User: What surface does this antibody Fv cover on its target, the large ribosomal subunit protein mL67 (mhr1) of Schizosaccharomyces pombe?

Target: MLEKNKYLYIFRHIQTNQVLLSQGNVLKKTALFQLPYPLQKPVAPNGMRPAKLRKDHWVPLLKVEFPNESMFQSVFMQLLNYRKYRSVQPLTSDLLKLPIPVRRRKIMRQEVPNTIADLADILNKEKFPENSVRLQLSDKSDSEYADWPPSVQIDSEEIKLSRGFREKTTVDEAR

Starting Fv: VH: QVQLVQSGSELKKPGASVKVSCKASGYTFRLLGMNWVRQAPGQGLEWMGWINTYSGSPTYAQGFTGRFVFSLDTSVSTAYLQISSLKAEDTAVYYCARGPYVSHFDYWGQGTLVTVSS VL: DIQLTQSPSFLSASVGDRVTITCRASQDISSYLAWYQQKPGKAPKLLIFDASRLESGVPSRFSGSGSGTEFTLTISSLQPEDFATYYCQQLYDFPTFGGGTKVEIK

Modelled complex:
Amino acid sequence: MLEKNKYLYIFRHIQTNQVLLSQGNVLKKTALFQLPYPLQKPVAPNGMRPAKLRKDHWVPLLKVEFPNESMFQSVFMQLLNYRKYRSVQPLTSDLLKLPIPVRRRKIMRQEVPNTIADLADILNKEKFPENSVRLQLSDKSDSEYADWPPSVQIDSEEIKLSRGFREKTTVDEAR
Amino acid sequence: QVQLVQSGSELKKPGASVKVSCKASGYTFRLLGMNWVRQAPGQGLEWMGWINTYSGSPTYAQGFTGRFVFSLDTSVSTAYLQISSLKAEDTAVYYCARGPYVSHFDYWGQGTLVTVSS
Amino acid sequence: DIQLTQSPSFLSASVGDRVTITCRASQDISSYLAWYQQKPGKAPKLLIFDASRLESGVPSRFSGSGSGTEFTLTISSLQPEDFATYYCQQLYDFPTFGGGTKVEIK
């Protein structure tokens, strides 16, 4: 049995609450392709993908440990597709009535609860063994955005937000 | 069984156009991106860009934003590379390669040699 | 863009030798590096992804290591079928390839 990547890492933007899905505990710049273009009129810094990854602007939201890489890949790809599908849906009439800056903020504020709900929906549809999927959150109250299947064990320990997903060492802690 | 089967080699004159096809099978086409890679004779690999197979939106590497066009026909799970106004320097093998969402390329087509000469 | 420098560009080795190929990135790419093998007239074949993870079906004599800016591909006991050109690829940003290392077997 060969160990392959079996961790899902999800980051949240500290200001906008947008979400990035990651295969690794360090974001790569191409993760920015997950961000949509602006809803009506793209404007380079406001409505476009950032040209630069500001790692200090992205903090842990949650981490999921799967039993194996195949399960991880299936869930990861489904989450990306849920987000892509949502990004191409027509805007509701209620959203279209809002001024563009207000509309964008409202949509971005929904990314965290939507992503958590999507993850739980996928896990509820999958037939994973009981307690085989370990979920760790930066804020445990975020688990309330969804109903979790028996396969999910929610870790009692929250992720420490100050240093991302990487485990600290004695040297790192001195800094 | 994942397969990427490309169209056959092409011999073209300068100024002509060519369209290389890459037919995918063995997986759900719209779930993985399609990349194009060029290799001139005796040279290394050069990423040309990719196309999002869900949206049809292409992204081109610097240097490939003019005469090179990526497209799809999702009904037959096929990606296309079109090169217009062919030049002698376009002589190369062109590969299609798939990968998870902008990630490593786990399956490659067999390559299509395009030769441009008078 | 991120430049990858492979060394050496060429090497000759005997069957059974340990071969090491290095790839240096112009900036920190974490572990987002892949290695490919290409035999003459064939498409590249993925060997290693995420710097050190062996692709399914690849012989265990191949291994990868490194993070940040320095990476190595090692063939622990070179075989006749390992005659090929090897390429590194970074995936931190838009993919770029190293210049390649041609391995000749004597």
């Amino acid at each position: 049995m060969l160990e392959k990547n079996k961790y899902l890492y999800i980051f949240r933007h500290i200001q906008t609450n947008q979400v990035l899905l990651s295969q690794g505990n360090v974001l790569k710049k191409t993760a920015l392709f997950q961000l949509p273009y602006p809803l009506q009129k793209p404007v380079a810094p406001n409505g476009m993908r950032p040209a630069k990854l500001r790692k200090d602007h992205w903090v842990p939201l949650l981490k999921v440990e799967f039993p194996n890489e195949s399960m991880f890949q299936s869930v990861f790809m489904q989450l990306l597709n849920y987000r892509k599908y949502r990004s191409v849906q027509p805007l509701t009439s209620d959203l279209l009535k809002l001024p563009i800056p207000v509309r964008r903020r409202k949509i971005m504020r929904q990314e965290v609860p939507n992503t958590i709900a999507d993850l739980a929906d996928i896990l509820n549809k999958e037939k994973f063994p009981e307690n085989s999927v370990r979920l760790q959150l930066s804020d445990k109250s975020d688990s309330e955005y969804a109903d979790w299947p028996p396969s999910v064990q929610i870790d009692s320990e929250e992720i420490k937000l100050s240093r991302g997903f990487r485990e600290k060492t004695t040297v790192d802690e001195a800094r | 069984q994942v397969q990427l089967v490309q169209s056959g080699s092409e011999l073209k004159k300068p100024g002509a156009s060519v369209k290389v096809s890459c037919k995918a099978s063995g997986y759900t086409f719209r779930l993985l991106g399609m990349n194009w890679v060029r290799q001139a004779p005796g040279q290394g690999l050069e990423w040309m860009g990719w196309i999002n197979t869900y949206s049809g939106s292409p992204t081109y590497a610097q240097g490939f934003t003019g005469r090179f066009v990526f497209s799809l026909d999702t009904s037959v799970s096929t990606a296309y590379l079109q090169i217009s106004s062919l030049k002698a320097e376009d002589t190369a093998v062109y590969y299609c390669a798939r990968g998870p969402y902008v990630s490593h390329f786990d399956y490659w087509g067999q390559g299509t040699l395009v030769t441009v000469s008078s | 863009d991120i430049q990858l420098t492979q060394s050496p560009s060429f090497l000759s080795a005997s069957v059974g030798d340990r071969v090491t190929i290095t790839c240096r990135a112009s900036q920190d790419i974490s572990s987002y590096l892949a290695w490919y093998q290409q035999k003459p007239g064939k498409a590249p074949k993925l060997l290693i992804f995420d710097a050190s993870r062996l692709e399914s079906g690849v012989p265990s004599r191949f291994s990868g290591s490194g993070s940040g800016t320095e990476f190595t591909l090692t063939i622990s006991s070179l075989q006749p079928e390992d005659f090929a050109t090897y390429y590194c690829q970074q995936l931190y940003d838009f993919p770029t390839f190293g210049g390649g290392t041609k391995v000749e077997i004597k």

Advisor: It covers a lysine-rich stretch running from a loop into a helix, including target V26, K28, K29, T30 and F33, and it also reaches target K55 and L80. Numbering is sequential along each chain, with no antibody scheme applied. Every structure and outcome here is a computed prediction, untested by experiment.

User: Heavy-chain H104 has no stable contact with the target. Does H104->Y make the binder weaker?

Advisor: It is predicted to be stronger, in fact, and this candidate becomes the working design. The tyrosine rests against target K4, probably because its larger ring can reach the lysine's hydrocarbon stem.

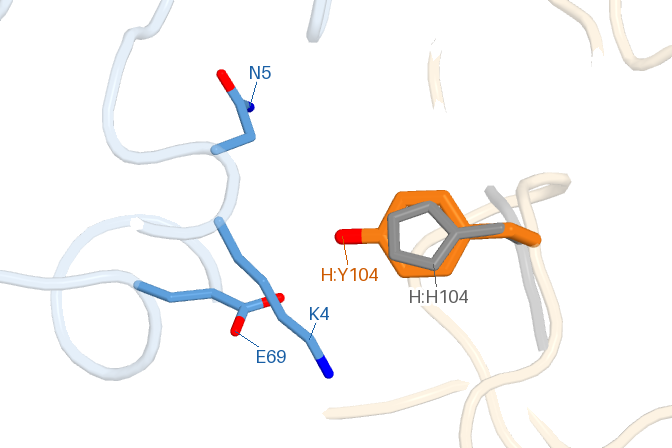
Heavy-chain H104->Y near target K4, N5 and E69, with the old binder overlaid on the new pose, the old side chain gray, the new one orange and target residues blue. Each close-up shows one of several predicted models, with close polar atoms joined by dashes; the text goes by what most predictions agree on, which may be fewer bonds.

User: Light-chain F94 lies against target T30 and F33. How does F94->Y alter the interaction?

Advisor: The predicted interaction is greatly diminished, so phenylalanine stays. No reliable pose emerges from which to read contacts. One possibility is that the site has no room or polar partner for the added hydroxyl.

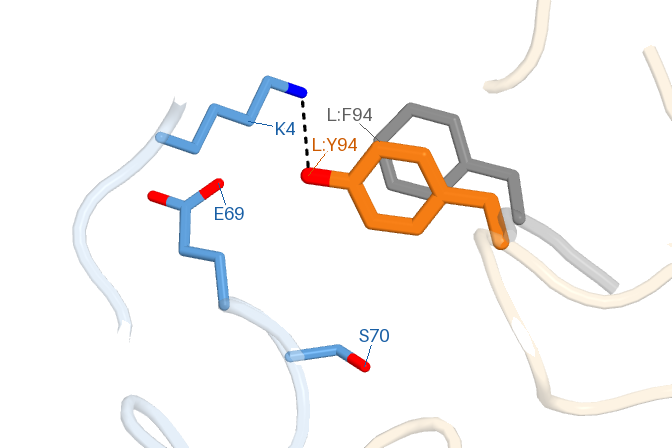
Light-chain F94->Y with target K4, E69 and S70, the old binder overlaid on the new pose.

User: Light-chain D28 makes no lasting contact, while light-chain F49, in the framework, touches target K4. Is D28->E + F49->A the better binder?

Advisor: No, it is predicted worse and is set aside. The glutamate only grazes target K55, the alanine loses target K4, and heavy-chain D106 loses its salt bridge to that lysine. Removing the ring is the likelier cause, though neither edit is tried alone.

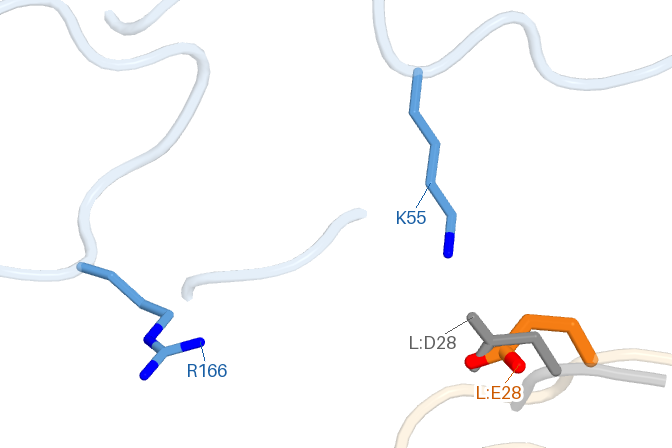
Light-chain D28->E with target K55 and R166.

User: Light-chain E55 forms a salt bridge with target K4. Would E55->K weaken binding?

Advisor: Probably, according to the prediction, so the working design stands. The new lysine finds no steady partner and the pose shifts, with heavy-chain L31 moving from target S74 to M77 and L80. Replacing a complementary charge with a like one plausibly loosens the hold on target K4.

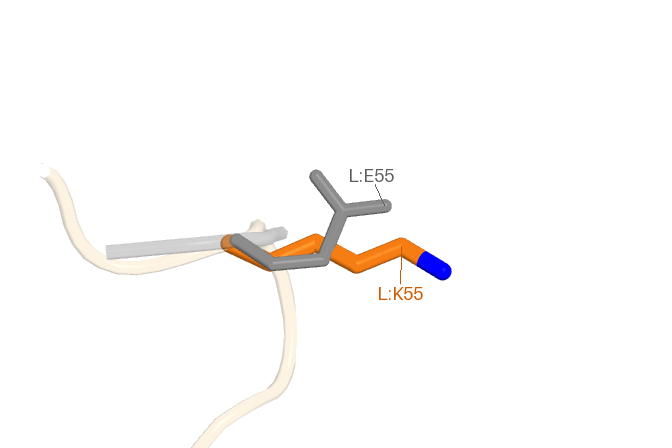
Light-chain E55->K, the old binder overlaid on the new pose, with no target residue near enough to draw.

User: Heavy-chain P100 brushes target Q23, E69 and Q73, and light-chain F49 rests on target K4. What does P100->R + F49->Q do to the interaction?

Advisor: It sharply diminishes the modelled interaction, and neither edit is kept. With no dependable pose, contacts cannot explain why. Arginine could crowd the interface or reshape the loop, while glutamine removes an aromatic surface.

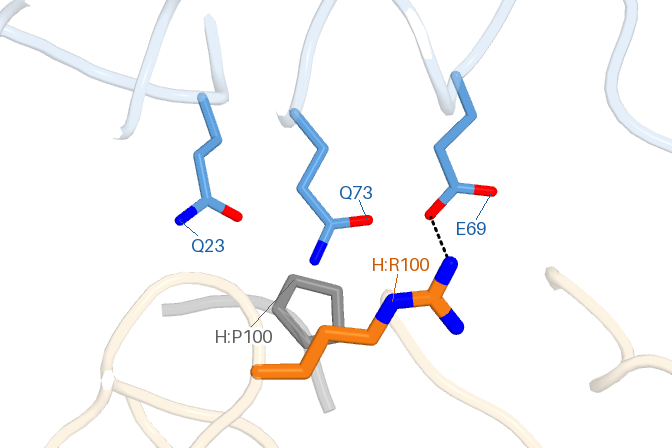
Heavy-chain P100->R with target Q23, E69 and Q73.

User: Light-chain F49 touches target K4, and light-chain L91 only just reaches target K28. Is F49->Y + L91->D predicted to bind better?

Advisor: Yes, it is predicted better, and both edits join the working design. The tyrosine keeps a ring against target K4, and the aspartate forms a salt bridge with target K28. That charge pair is a plausible reason, but the two edits' contributions cannot be separated.

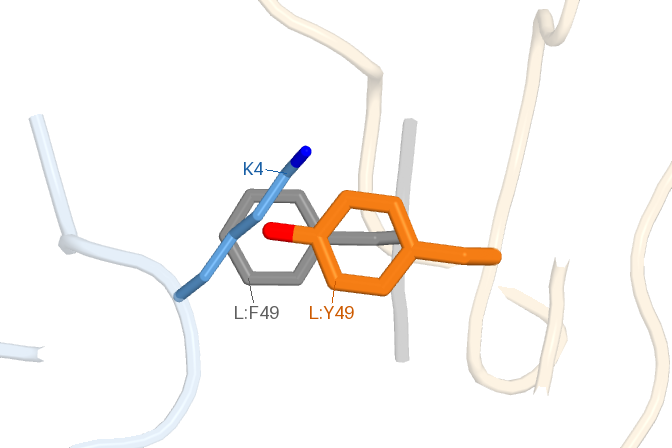
Light-chain F49->Y with target K4.

User: Heavy-chain V102 makes a backbone hydrogen bond to target K28 and leans on target T30. Does V102->L give a weaker binder?

Advisor: No, a stronger one is predicted, and the edit is carried forward. Leucine keeps both contacts, and light-chain Y92 regains a backbone hydrogen bond with target T30 that the starting design also has. The longer side chain may seat the neighbouring loops more snugly.

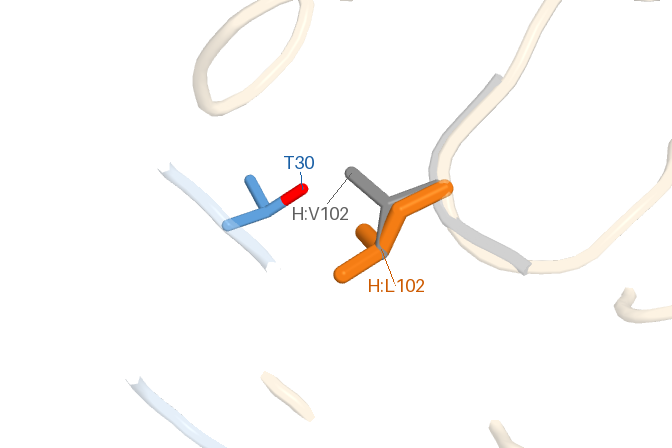
Heavy-chain V102->L with target T30.

User: Heavy-chain L32 touches target Q73. Light-chain Y32 lies against target V26 and K28 and hydrogen-bonds to the backbone of that valine. How does heavy-chain L32->W + light-chain Y32->W change the interaction?

Advisor: The computed interaction is much poorer, so both are dropped. No trustworthy pose is available. Tryptophan lacks the tyrosine's hydroxyl and may be too bulky at either site, but the blame cannot be assigned to one edit.

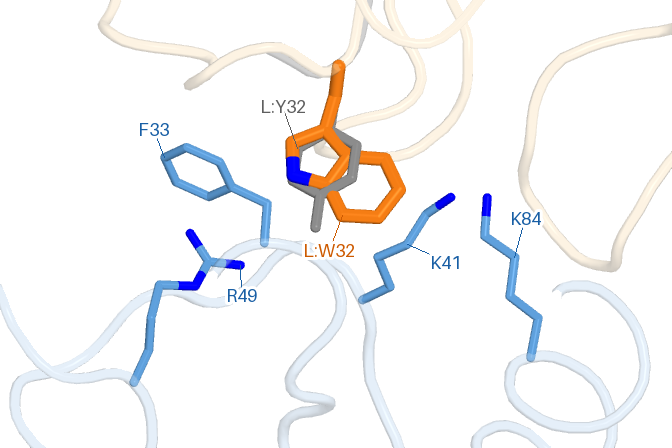
Light-chain Y32->W with target F33, K41, R49 and K84, the old binder overlaid on the new pose.

User: Heavy-chain L31 contacts target Q73 and S74, and heavy-chain L32 also meets that glutamine. Is L31->S + L32->Y the better binder?

Advisor: Yes, it is predicted slightly better and becomes the working design. The serine retains both contacts, while the tyrosine lies against target Q73 and E69 and hydrogen-bonds to the latter. That bond may help, although heavy-chain D106 now sits near the same acidic residue, which could offset part of the pair's gain.

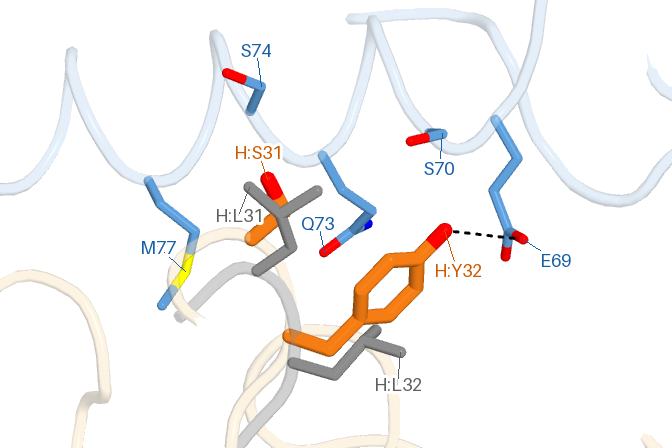
Heavy-chain L31->S + L32->Y with target E69, S70, Q73, S74 and M77.

User: Light-chain S56 skims target M1. Can you tell me whether S56->L weakens the binder?

Advisor: Yes, it is predicted weaker, so serine stays. Leucine still hardly reaches target M1. Some contacts appear elsewhere, but others vanish, including the hydrogen bond from heavy-chain Y32 to target E69. The edit seems to add hydrophobic surface without burying it.

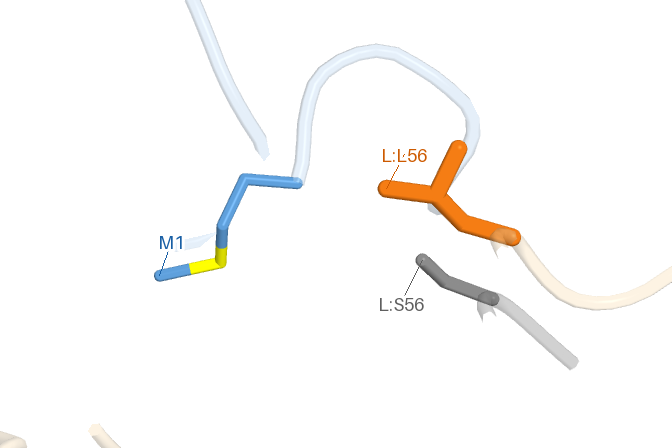
Light-chain S56->L with target M1.

User: Heavy-chain S55 has only glancing contact with target N81 and K84. How does S55->I affect the interaction?

Advisor: It leaves the predicted interaction about the same and is not adopted. Isoleucine sits more fully against both residues, but that extra contact apparently counts for little.

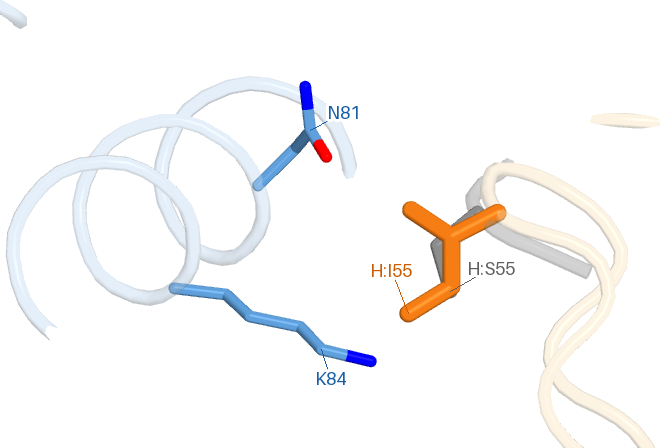
Heavy-chain S55->I with target N81 and K84.

User: Heavy-chain S57 hydrogen-bonds to target K84. Is the S57->E candidate expected to bind better?

Advisor: No, it is predicted comparable, and the working design is unchanged. Glutamate forms a salt bridge with target K84, and heavy-chain T59, Y60 and A61 pick up contacts with target N46. These contacts do not explain the lack of gain.

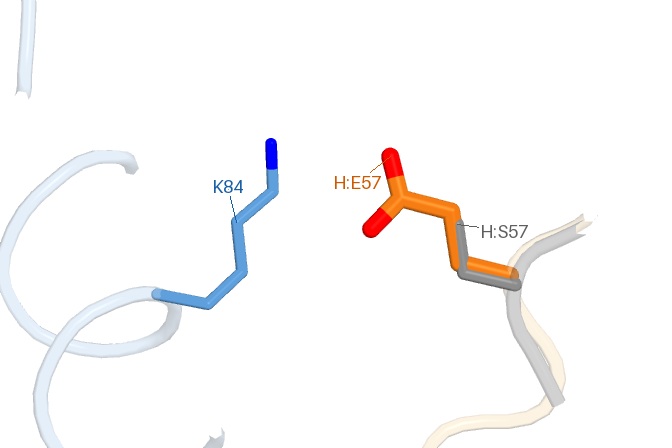
Heavy-chain S57->E with target K84.

User: Starting from that same serine and its hydrogen bond to target K84, does heavy-chain S57->D make a weaker binder?

Advisor: No, it is predicted slightly stronger, and the edit is kept. Aspartate also forms a salt bridge with target K84. Since glutamate brings no gain, charge alone seems insufficient, and the shorter side chain may make the pair with less loss of flexibility.

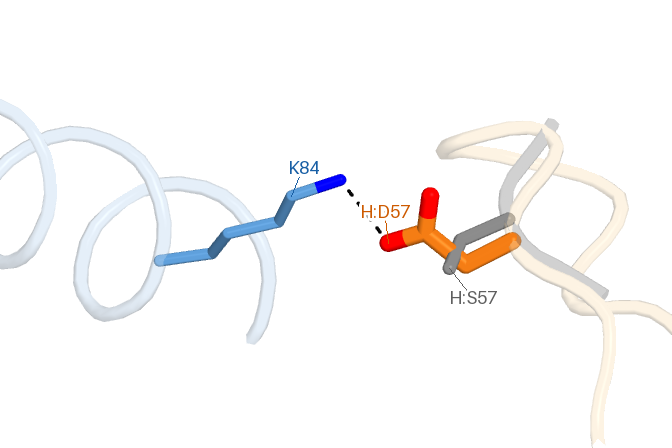
Heavy-chain S57->D with target K84.

User: Heavy-chain Y54 lies across target M77, Q78 and N81. What effect does Y54->S have on the interaction?

Advisor: The modelled interaction is slightly diminished, so tyrosine stays. Serine still touches target M77 and hydrogen-bonds to target N81, but no longer reaches target Q78. The new bond may partly make up for the ring's broader coverage.

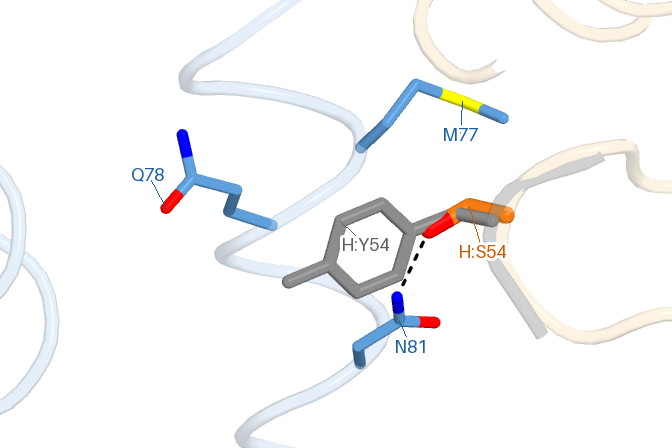
Heavy-chain Y54->S with target M77, Q78 and N81.

User: Which candidate ranks highest overall?

Advisor: The one carrying heavy-chain L31->S + L32->Y + S57->D + V102->L + H104->Y and light-chain F49->Y + L91->D. It is predicted to bind far better than the start, with a confidently modelled interface.

Its sequence: VH: QVQLVQSGSELKKPGASVKVSCKASGYTFRSYGMNWVRQAPGQGLEWMGWINTYSGDPTYAQGFTGRFVFSLDTSVSTAYLQISSLKAEDTAVYYCARGPYLSYFDYWGQGTLVTVSS VL: DIQLTQSPSFLSASVGDRVTITCRASQDISSYLAWYQQKPGKAPKLLIYDASRLESGVPSRFSGSGSGTEFTLTISSLQPEDFATYYCQQDYDFPTFGGGTKVEIK

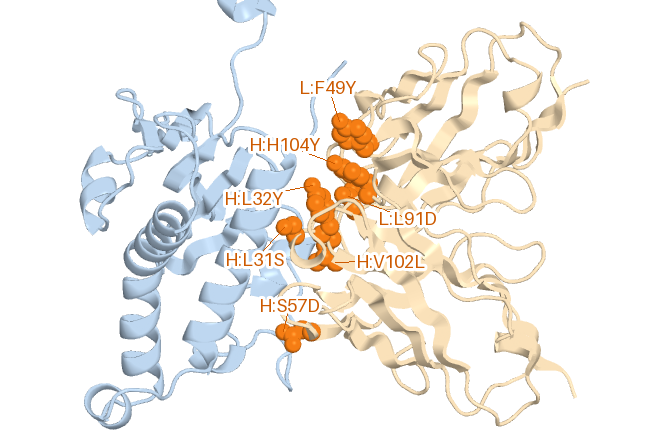
The whole final complex, with the target pale blue, the binder pale orange and side chains that differ from the start as orange spheres.

User: What does this target want from a binder?

Advisor: The predictions favor meeting its lysines with both an acid and an aromatic ring. Target K4 takes charges from light-chain E55 and heavy-chain D106, and rings from light-chain Y49 and heavy-chain Y104. Target K28 and K29 pair with light-chain D91 and D93, with light-chain Y32 and Y92 alongside. At target K84, a short acid at heavy-chain position 57 has a slight edge.

They also favor nonpolar side chains around target T30, namely heavy-chain L102 and light-chain F94. Aromatic heavy-chain Y32, Y54 and Y101 cover the target's helical face from E69 to N81.

They argue against tyrosine at light-chain 94, leucine at light-chain 56 and probably a positive charge at light-chain 55. On the evidence of paired edits only, they also disfavor losing the ring at light-chain 49, arginine at heavy-chain 100 and tryptophan at position 32 of both chains.